The surface this binder covered was largely hydrophobic, a patch of helices and loops with a few charged side chains among them. It belonged to a heme-binding protein from Alphaproteobacteria, possibly a single domain of it.

The target sequence was: MALVLQKASLTMDAARRIAEAAVARAEQDGLKIAVAVVDQEGAPLALLRMDGVPAPIAEFALDKAYTAAVTGAKTKDFFEHIDSSPALRLGLISRSRLLVWGGGVPAGVDGQIAGGVGVSGGPEEADIACAQHALDAVLGG

The starting design, a 78-residue minibinder, was: HRRFIRHEVEAGGVPEVLEFDVTDLGLTDQQIANLSADFAGSLRFYLKGLKDPELAKQAIALLRAQHERIIESFRRSQ

Here is the predicted structure of the unmutated complex.
């Protein structure tokens, strides 16, 4: 019986490419965003903040990436995928890193969650599109 | 002149108004609109199906505090 697990986690090189693809998509769409990419444990690998984007927007991108990685769900969909009591929802409000706003997308590789991507700065659907595009462009979609 | 993000919510029979001054945060009109939409989405997400008045009061108070911390972070980044 195995005593250890093997877990897929994004490399720095993959994270860099994902972040650059998100910015490229935002530039094509005339958007100003921040993008963050985190590994399987939610630890930061890359962060790009476009000029003119306020610093708190970059923090949102990090929190979205973290949330997507640790929950395995898009941040927009997270709560819809759990059967929860009101008391559990109240506990989630107080957690500083779990964001439910759209724009965080888990990075899936070979059926495992290998990390997460978070985009902030545009309208919610545009942030989601940038994040998903970036993942598709680098990890194959 | 003063600018606000304002949301009227009701959960568990408890009506509340959440209002946040965003006047001097250095945000464009579009950035304020995006933040307002995010706050609205957060309120809907957390307050959905919350029927107990005491839990509703607690949830609204927590959300007010969370959103105020977010506003303060923009203020500090000036």
């Amino acid at each position: 019986m195995a005593l250890v697990l093997q877990k897929a986690s994004l490399t720095m090189d993959a994270a860099r490419r994902i972040a650059e693809a998100a910015v490229a998509r935002a530039e094509q769409d005339g958007l100003k965003i921040a993008v963050a990419v985190v590994d399987q444990e939610g630890a930061p690998l890359a962060l790009l903040r476009m000029d003119g984007v306020p610093a708190p927007i970059a923090e949102f991108a990090l929190d979205k990436a973290y949330t997507a990685a640790v929950t395995g769900a898009k941040t927009k969909d997270f709560f819809e995928h759990i059967d929860s009591s009101p008391a559990l929802r109240l506990g989630l409000i107080s957690r500083s890193r779990l964001l439910v706003w759209g724009g965080g997308v888990p990075a899936g590789v070979d059926g495992q969650i290998a990390g997460g991507v978070g985009v902030s700065g545009g309208p919610e659907e545009a942030d989601i599109a940038c994040a998903q595009h970036a993942l598709d462009a680098v990890l194959g979609g | 002149h003063r600018r606000f993000i304002r949301h009227e919510v009701e959960a568990g029979g408890v009506p509340e108004v959440l209002e946040f001054d965003v006047t001097d945060l250095g945000l464009t009109d579009q950035q304020i609109a995006n933040l307002s939409a995010d706050f609205a989405g957060s309120l809907r997400f957390y307050l959905k199906g919350l029927k107990d008045p005491e839990l509703a009061k607690q949830a609204i108070a927590l959300l007010r505090a969370q959103h105020e911390r977010i506003i303060e972070s923009f203020r500090r980044s000036q």

Every structure and every shift in binding here came from a computer model's assessment of predicted interfaces, and none was measured.

The binder's first helix lay across the target's Phe79, Val100 and Trp101. Its second ran from the target's Leu90 and Ile93 toward Pro56 and Phe60. Each variant made two changes in the binder and was compared with the reference, the best design up to that point.

We began with K48R/S73N. The binder's Lys48 made a backbone hydrogen bond to the target's Arg89, and Ser73 rested on the target's Pro56. Predicted binding was essentially unchanged, so the starting design remained the reference. Arg48 kept the bond, though with its charge near the like charge of Arg89, and Asn73 only grazed the target. Neither added a firm contact.

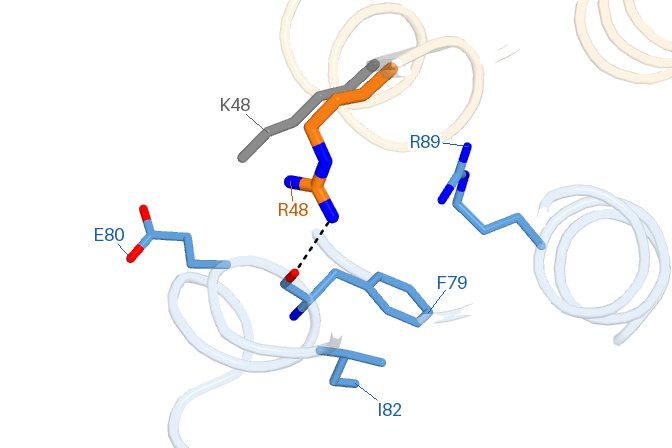
K48R near the target's Phe79, Glu80, Ile82 and Arg89, with the old side chain in gray, the new in orange and target residues in blue. Throughout, dashed lines are the polar contacts of just the one model drawn; only those that persist from model to model count as bonds in the text.

In H7F/D38Q, His7 had no lasting contact, while Asp38 lay against the target's Trp101 and made a backbone hydrogen bond to it. The calculation favored this variant, and it became the reference. Phe7 stayed off the target, Gln38 kept both interactions, and the binder's Ser42 gained a hydrogen bond to Trp101. A neutral amide may be easier to bury beside that ring than a carboxylate, though neither change was tested alone.

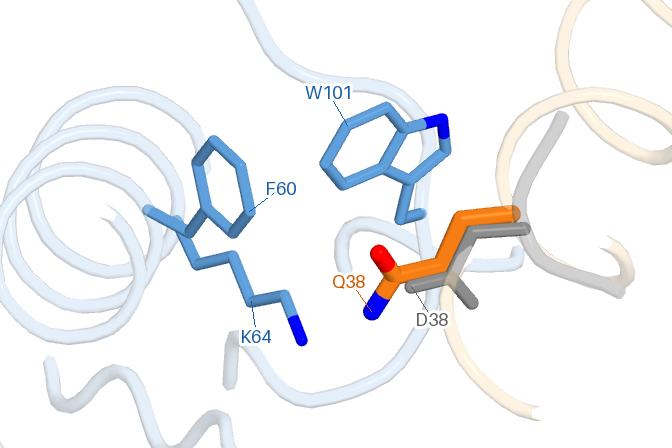
D38Q with the target's Phe60, Lys64 and Trp101.

Next came F45L/S77R. Phe45 sat against the target's Phe79, Arg89 and Val100, with a backbone hydrogen bond to Arg89, and Ser77 touched the target's Pro56. Predicted affinity was lower. Arg77 formed a salt bridge with the target's Glu59, but Leu45 lost both links to Arg89. Leucine may have filled that site less well than phenylalanine.

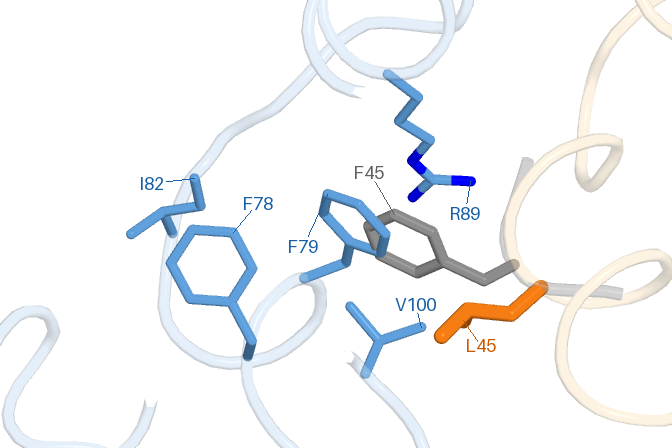
F45L among the target's Phe78, Phe79, Ile82, Arg89 and Val100.

L63F/F74M altered the second helix, where Leu63 met the target's Ile93 and Phe74 covered its Pro54, Pro56, Ile57 and Phe60. Predicted binding was much weaker. The model could not place this variant reliably, so no contacts could explain the result.

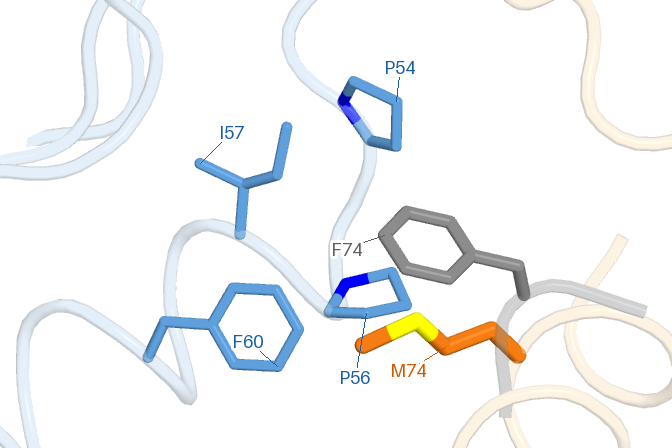
F74M, laid onto the earlier design's pose, with the target's Pro54, Pro56, Ile57 and Phe60.

I5L/S73R paired Ile5, which had no stable contact, with Ser73 on the target's Pro56. Predicted affinity stayed about level, and the reference stood. Arg73 kept Pro56 and made a salt bridge to the target's Glu59, while the binder's Ser42 lost its hydrogen bond. Gain and loss may have cancelled.

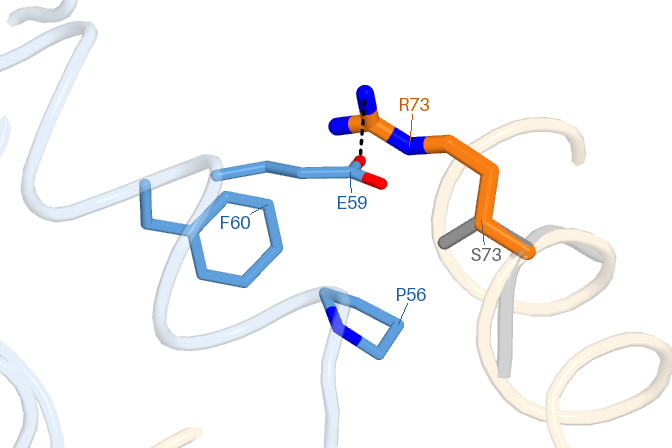
S73R beside the target's Pro56, Glu59 and Phe60.

In G26N/Q66W, Gly26 had no regular partner, and Gln66 by now only brushed the target's Ile93. Predicted binding was stronger, and both changes were carried forward. Asn26 remained out of contact, but Trp66 settled against the target's Leu99 and Trp101. A broad indole ring suits such a hydrophobic surface, making it the likelier contributor.

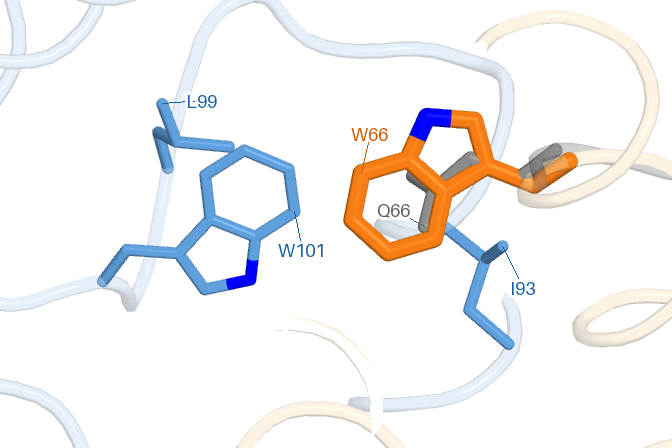
Q66W with the target's Ile93, Leu99 and Trp101.

L62F/F74L replaced Leu62, on the target's Ile93, and Phe74, on the patch from its Pro54 to Phe60. The calculation strongly disfavored the pair. Phe62 still touched Ile93, though the binder's Leu63 no longer did, and Leu74 reached only the two prolines. Uncovering the target's Ile57 and Phe60 probably contributed.

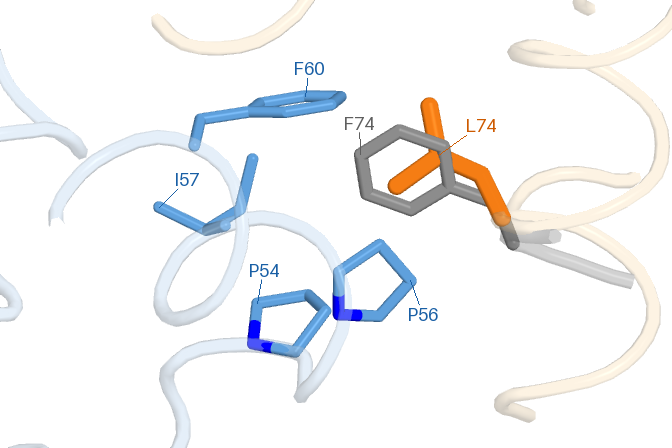
F74L against the target's Pro54, Pro56, Ile57 and Phe60.

Then came G41I/S73K. Gly41 made no consistent contact, and Ser73 now just skimmed the target's Pro56. Predicted affinity was higher, making this the new reference. Ile41 nestled against the target's Val100 and Trp101, while Lys73 lay on Pro56 and formed a salt bridge with Glu59. Arginine had made that bridge without a net gain, so the added hydrophobic surface at 41 may have mattered more.

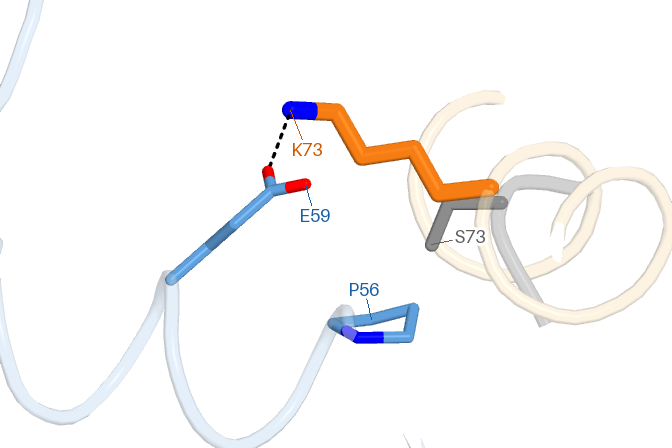
S73K with the target's Pro56 and Glu59.

In S42N/L63R, Ser42 was hydrogen-bonded to the target's Trp101, and Leu63 leaned on its Ile93. Predicted binding came out far weaker. Asn42 touched the target's Val100 and Trp101 without that bond, and the binder's Gln38 lost its own bond to Trp101. Arg63 did hydrogen-bond to the Ile93 backbone, but that apparently could not offset the disturbance around Trp101.

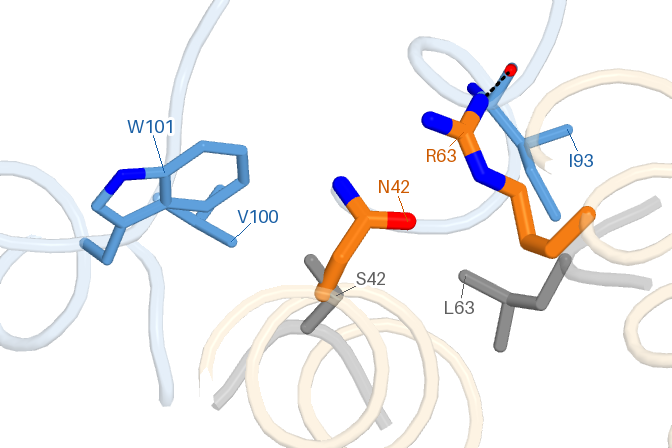
S42N/L63R with the target's Ile93, Val100 and Trp101.

Q30K/F74Y changed Gln30, which grazed the target's Pro123, and Phe74 on its hydrophobic patch. The variant had much lower predicted affinity. Lys30 made no lasting contact, and Tyr74 kept all of phenylalanine's partners, so the contacts did not explain the drop. Burying a hydroxyl was one possible cost.

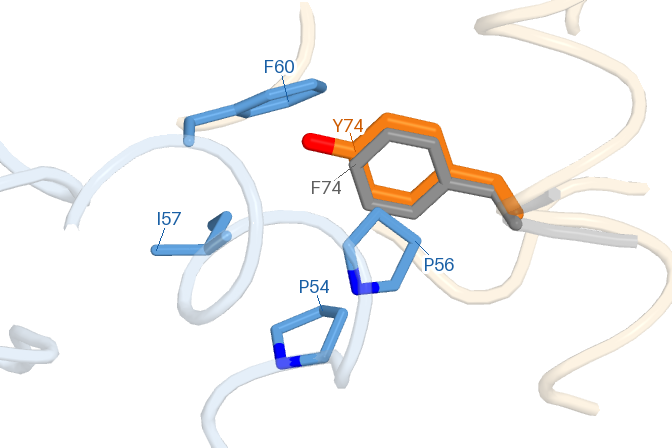
F74Y over the target's Pro54, Pro56, Ile57 and Phe60.

N34W/A59W replaced Asn34, hydrogen-bonded to the backbone of the target's Gly121, and Ala59, which touched the target's Leu90. This was heavily disfavored by the calculation. Trp34 spread over the target's Ile57, Phe60, Gly121 and Gly122, and Trp59 over its Pro86, Arg89 and Leu90. Yet the binder's Ile41, Ser42 and Leu62 each lost an interaction, suggesting that the added bulk unseated the existing fit.

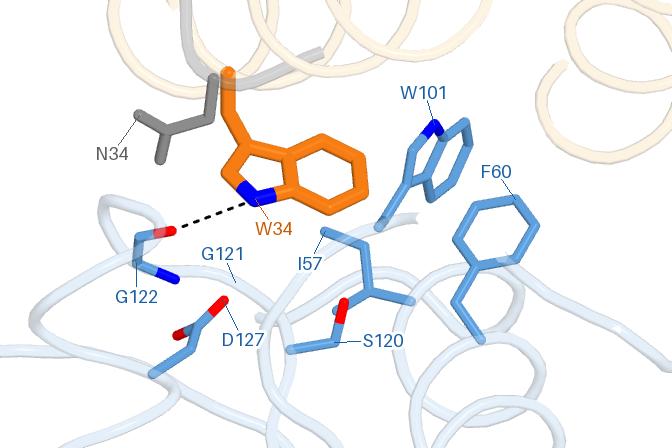
N34W near the target's Ile57, Phe60, Gly121 and Gly122.

In Q31E/W66Q, Gln31 lightly touched the target's Gly52 and Pro54, and Trp66 lay on its Leu99 and Trp101. Predicted binding was weaker. Glu31 remained marginal, and Gln66 traded the ring's packing for a hydrogen bond to the backbone of the target's Ile93. With two different companion changes, tryptophan at 66 had now outranked glutamine, which supported a role for the ring.

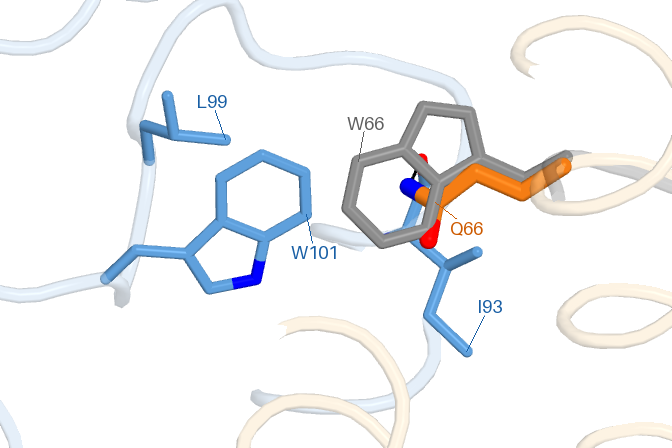
W66Q beside the target's Ile93, Leu99 and Trp101.

L35Y/G49K involved two residues with only glancing contacts, Leu35 with the target's Phe60 and Gly49 with its Pro86 and Arg89. Predicted affinity was far lower. No trustworthy pose emerged, leaving the cause open.

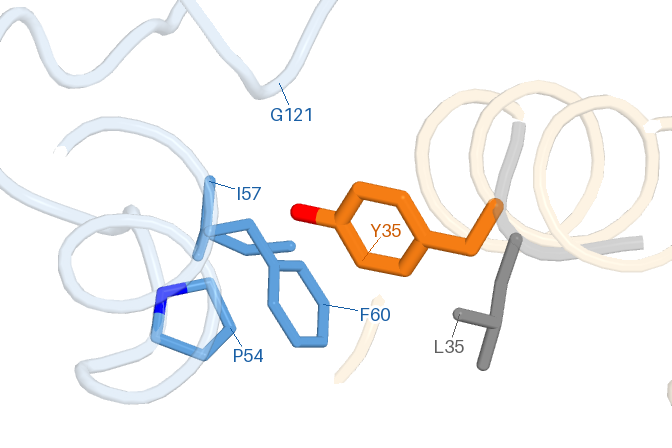
L35Y with the target's Pro54, Ile57, Phe60 and Gly121.

F45Y/L63Y returned to Phe45, against the target's Phe79, Arg89 and Val100, and Leu63, against its Ile93. The pair gave much weaker predicted binding. Tyr45 held only Phe79, Tyr63 had no stable partner, and the binder's Ile41 came away from Val100 and Trp101. The larger, more polar side chains seemed to fit poorly, though their effects could not be separated.

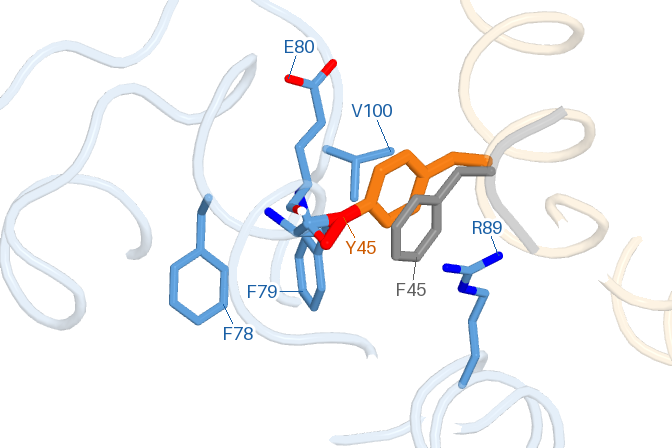
F45Y among the target's Phe78, Phe79, Glu80, Arg89 and Val100.

In F74V/S77V, both old residues touched the target's Pro56, and Phe74 also covered Pro54, Ile57 and Phe60. The calculation disfavored this by a wide margin. Each valine reached only Pro56, so Val74 was probably too short to span the patch. Every variant lacking Phe74 had fared much worse, although always with a second change present.

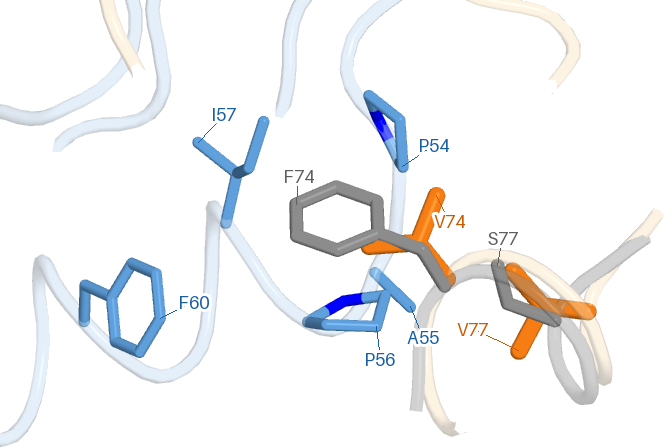
F74V/S77V with the target's Pro54, Ala55, Pro56, Ile57 and Phe60.

K48L/K73L exchanged Lys48, with its backbone bond to the target's Arg89, and Lys73, which met the target's Pro56 and Glu59. Lower predicted affinity followed. Leu48 kept its bond, but Leu73 could not form the salt bridge, and the binder's Ile70 slipped off the target's Phe60. The charge pair may have helped in this setting, even though arginine at 73 had brought no net gain earlier.

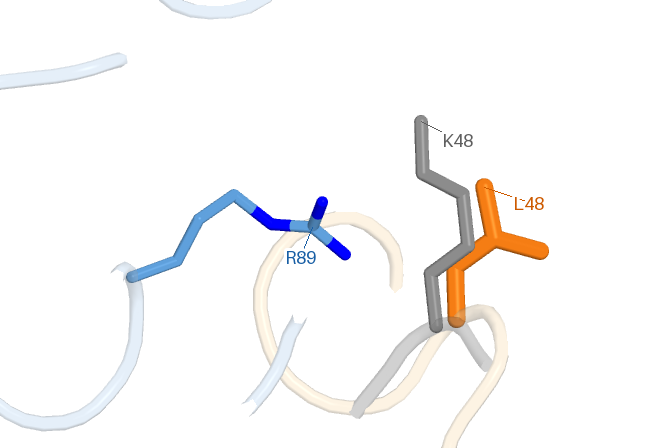
K48L next to the target's Arg89.

In Q30Y/Q38M, Gln30 brushed the target's Pro123, and Gln38 packed against and hydrogen-bonded to its Trp101. Predicted binding proved weaker. Tyr30 made only light contacts, while Met38 kept Trp101 and added the target's Phe60. However, the binder's Ile41 lost the target's Val100 and Trp66 lost Leu99, which may have outweighed the addition.

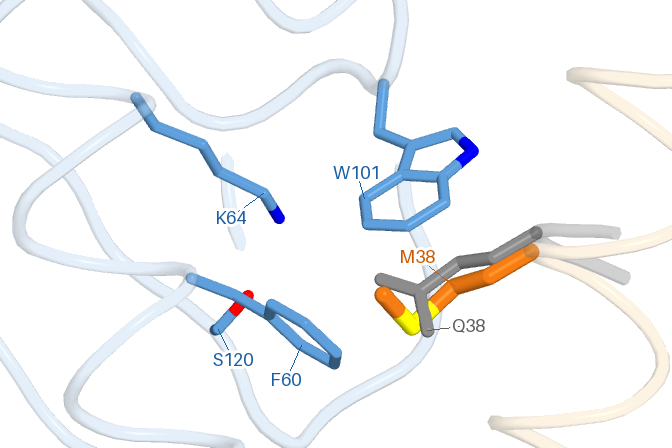
Q38M with the target's Phe60, Lys64, Trp101 and Ser120.

L27F/G49K changed two loop residues, Leu27 on the target's Pro54 and Gly49 just touching its Pro86 and Arg89. It was strongly disfavored by the calculation. Lys49 found a salt bridge with the target's Asp83, but Phe27 left Pro54 and the binder's Trp66 lost both Leu99 and Trp101. Both variants with Lys49 had fared far worse, so the loop may have needed glycine's backbone freedom.

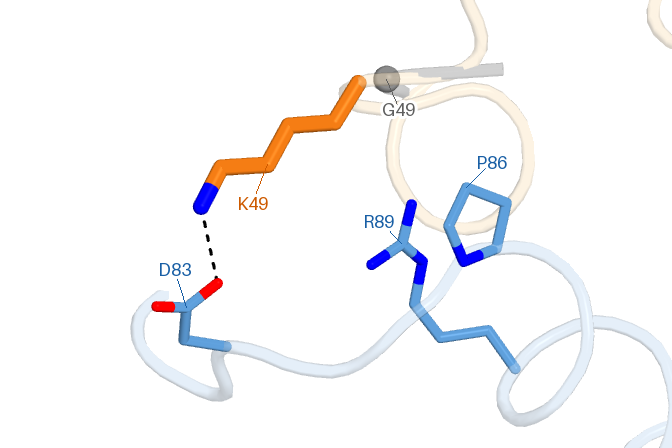
G49K near the target's Asp83, Pro86 and Arg89.

The best design overall was therefore the reference established by G41I/S73K, carrying H7F/G26N/D38Q/G41I/Q66W/S73K. Its predicted binding was far stronger than that of the start, and its interface was modelled with confidence.

Its sequence was: HRRFIRFEVEAGGVPEVLEFDVTDLNLTDQQIANLSAQFAISLRFYLKGLKDPELAKQAIALLRAWHERIIEKFRRSQ

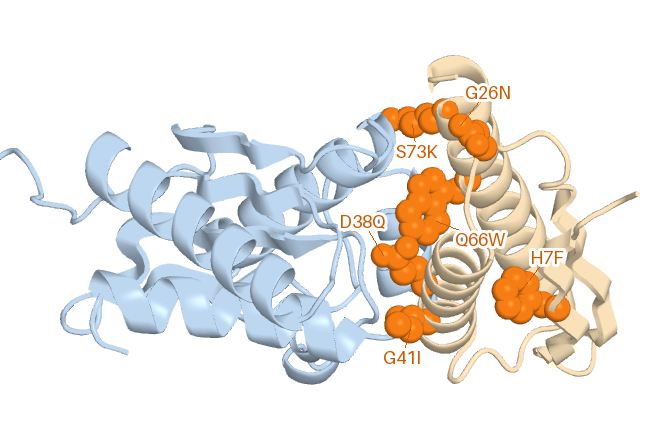
The final complex, with the target in pale blue, the binder in pale orange and side chains that differ from the start as orange spheres.

So what did this target want? Bearing in mind that changes always came in pairs, the predictions favored close hydrophobic cover of the target's Leu99, Val100 and Trp101, supplied by the binder's Ile41 and Trp66, with neutral Gln38 and small Ser42 making hydrogen bonds alongside. They favored phenylalanine at binder position 74, over the target's Pro54, Pro56, Ile57 and Phe60, and at 45, against its Phe79, Arg89 and Val100. Leucines at 62 and 63 suited the target's Ile93, and lysine at 73 complemented its Glu59.

The predictions disfavored variants that shrank either phenylalanine or gave it a hydroxyl, enlarged Leu63, put tryptophans at 34 and 59, or replaced Gly49 with lysine. A new salt bridge or extra bulk was no guarantee of stronger predicted binding, and the favored designs added contacts while leaving the main hydrophobic packing in place.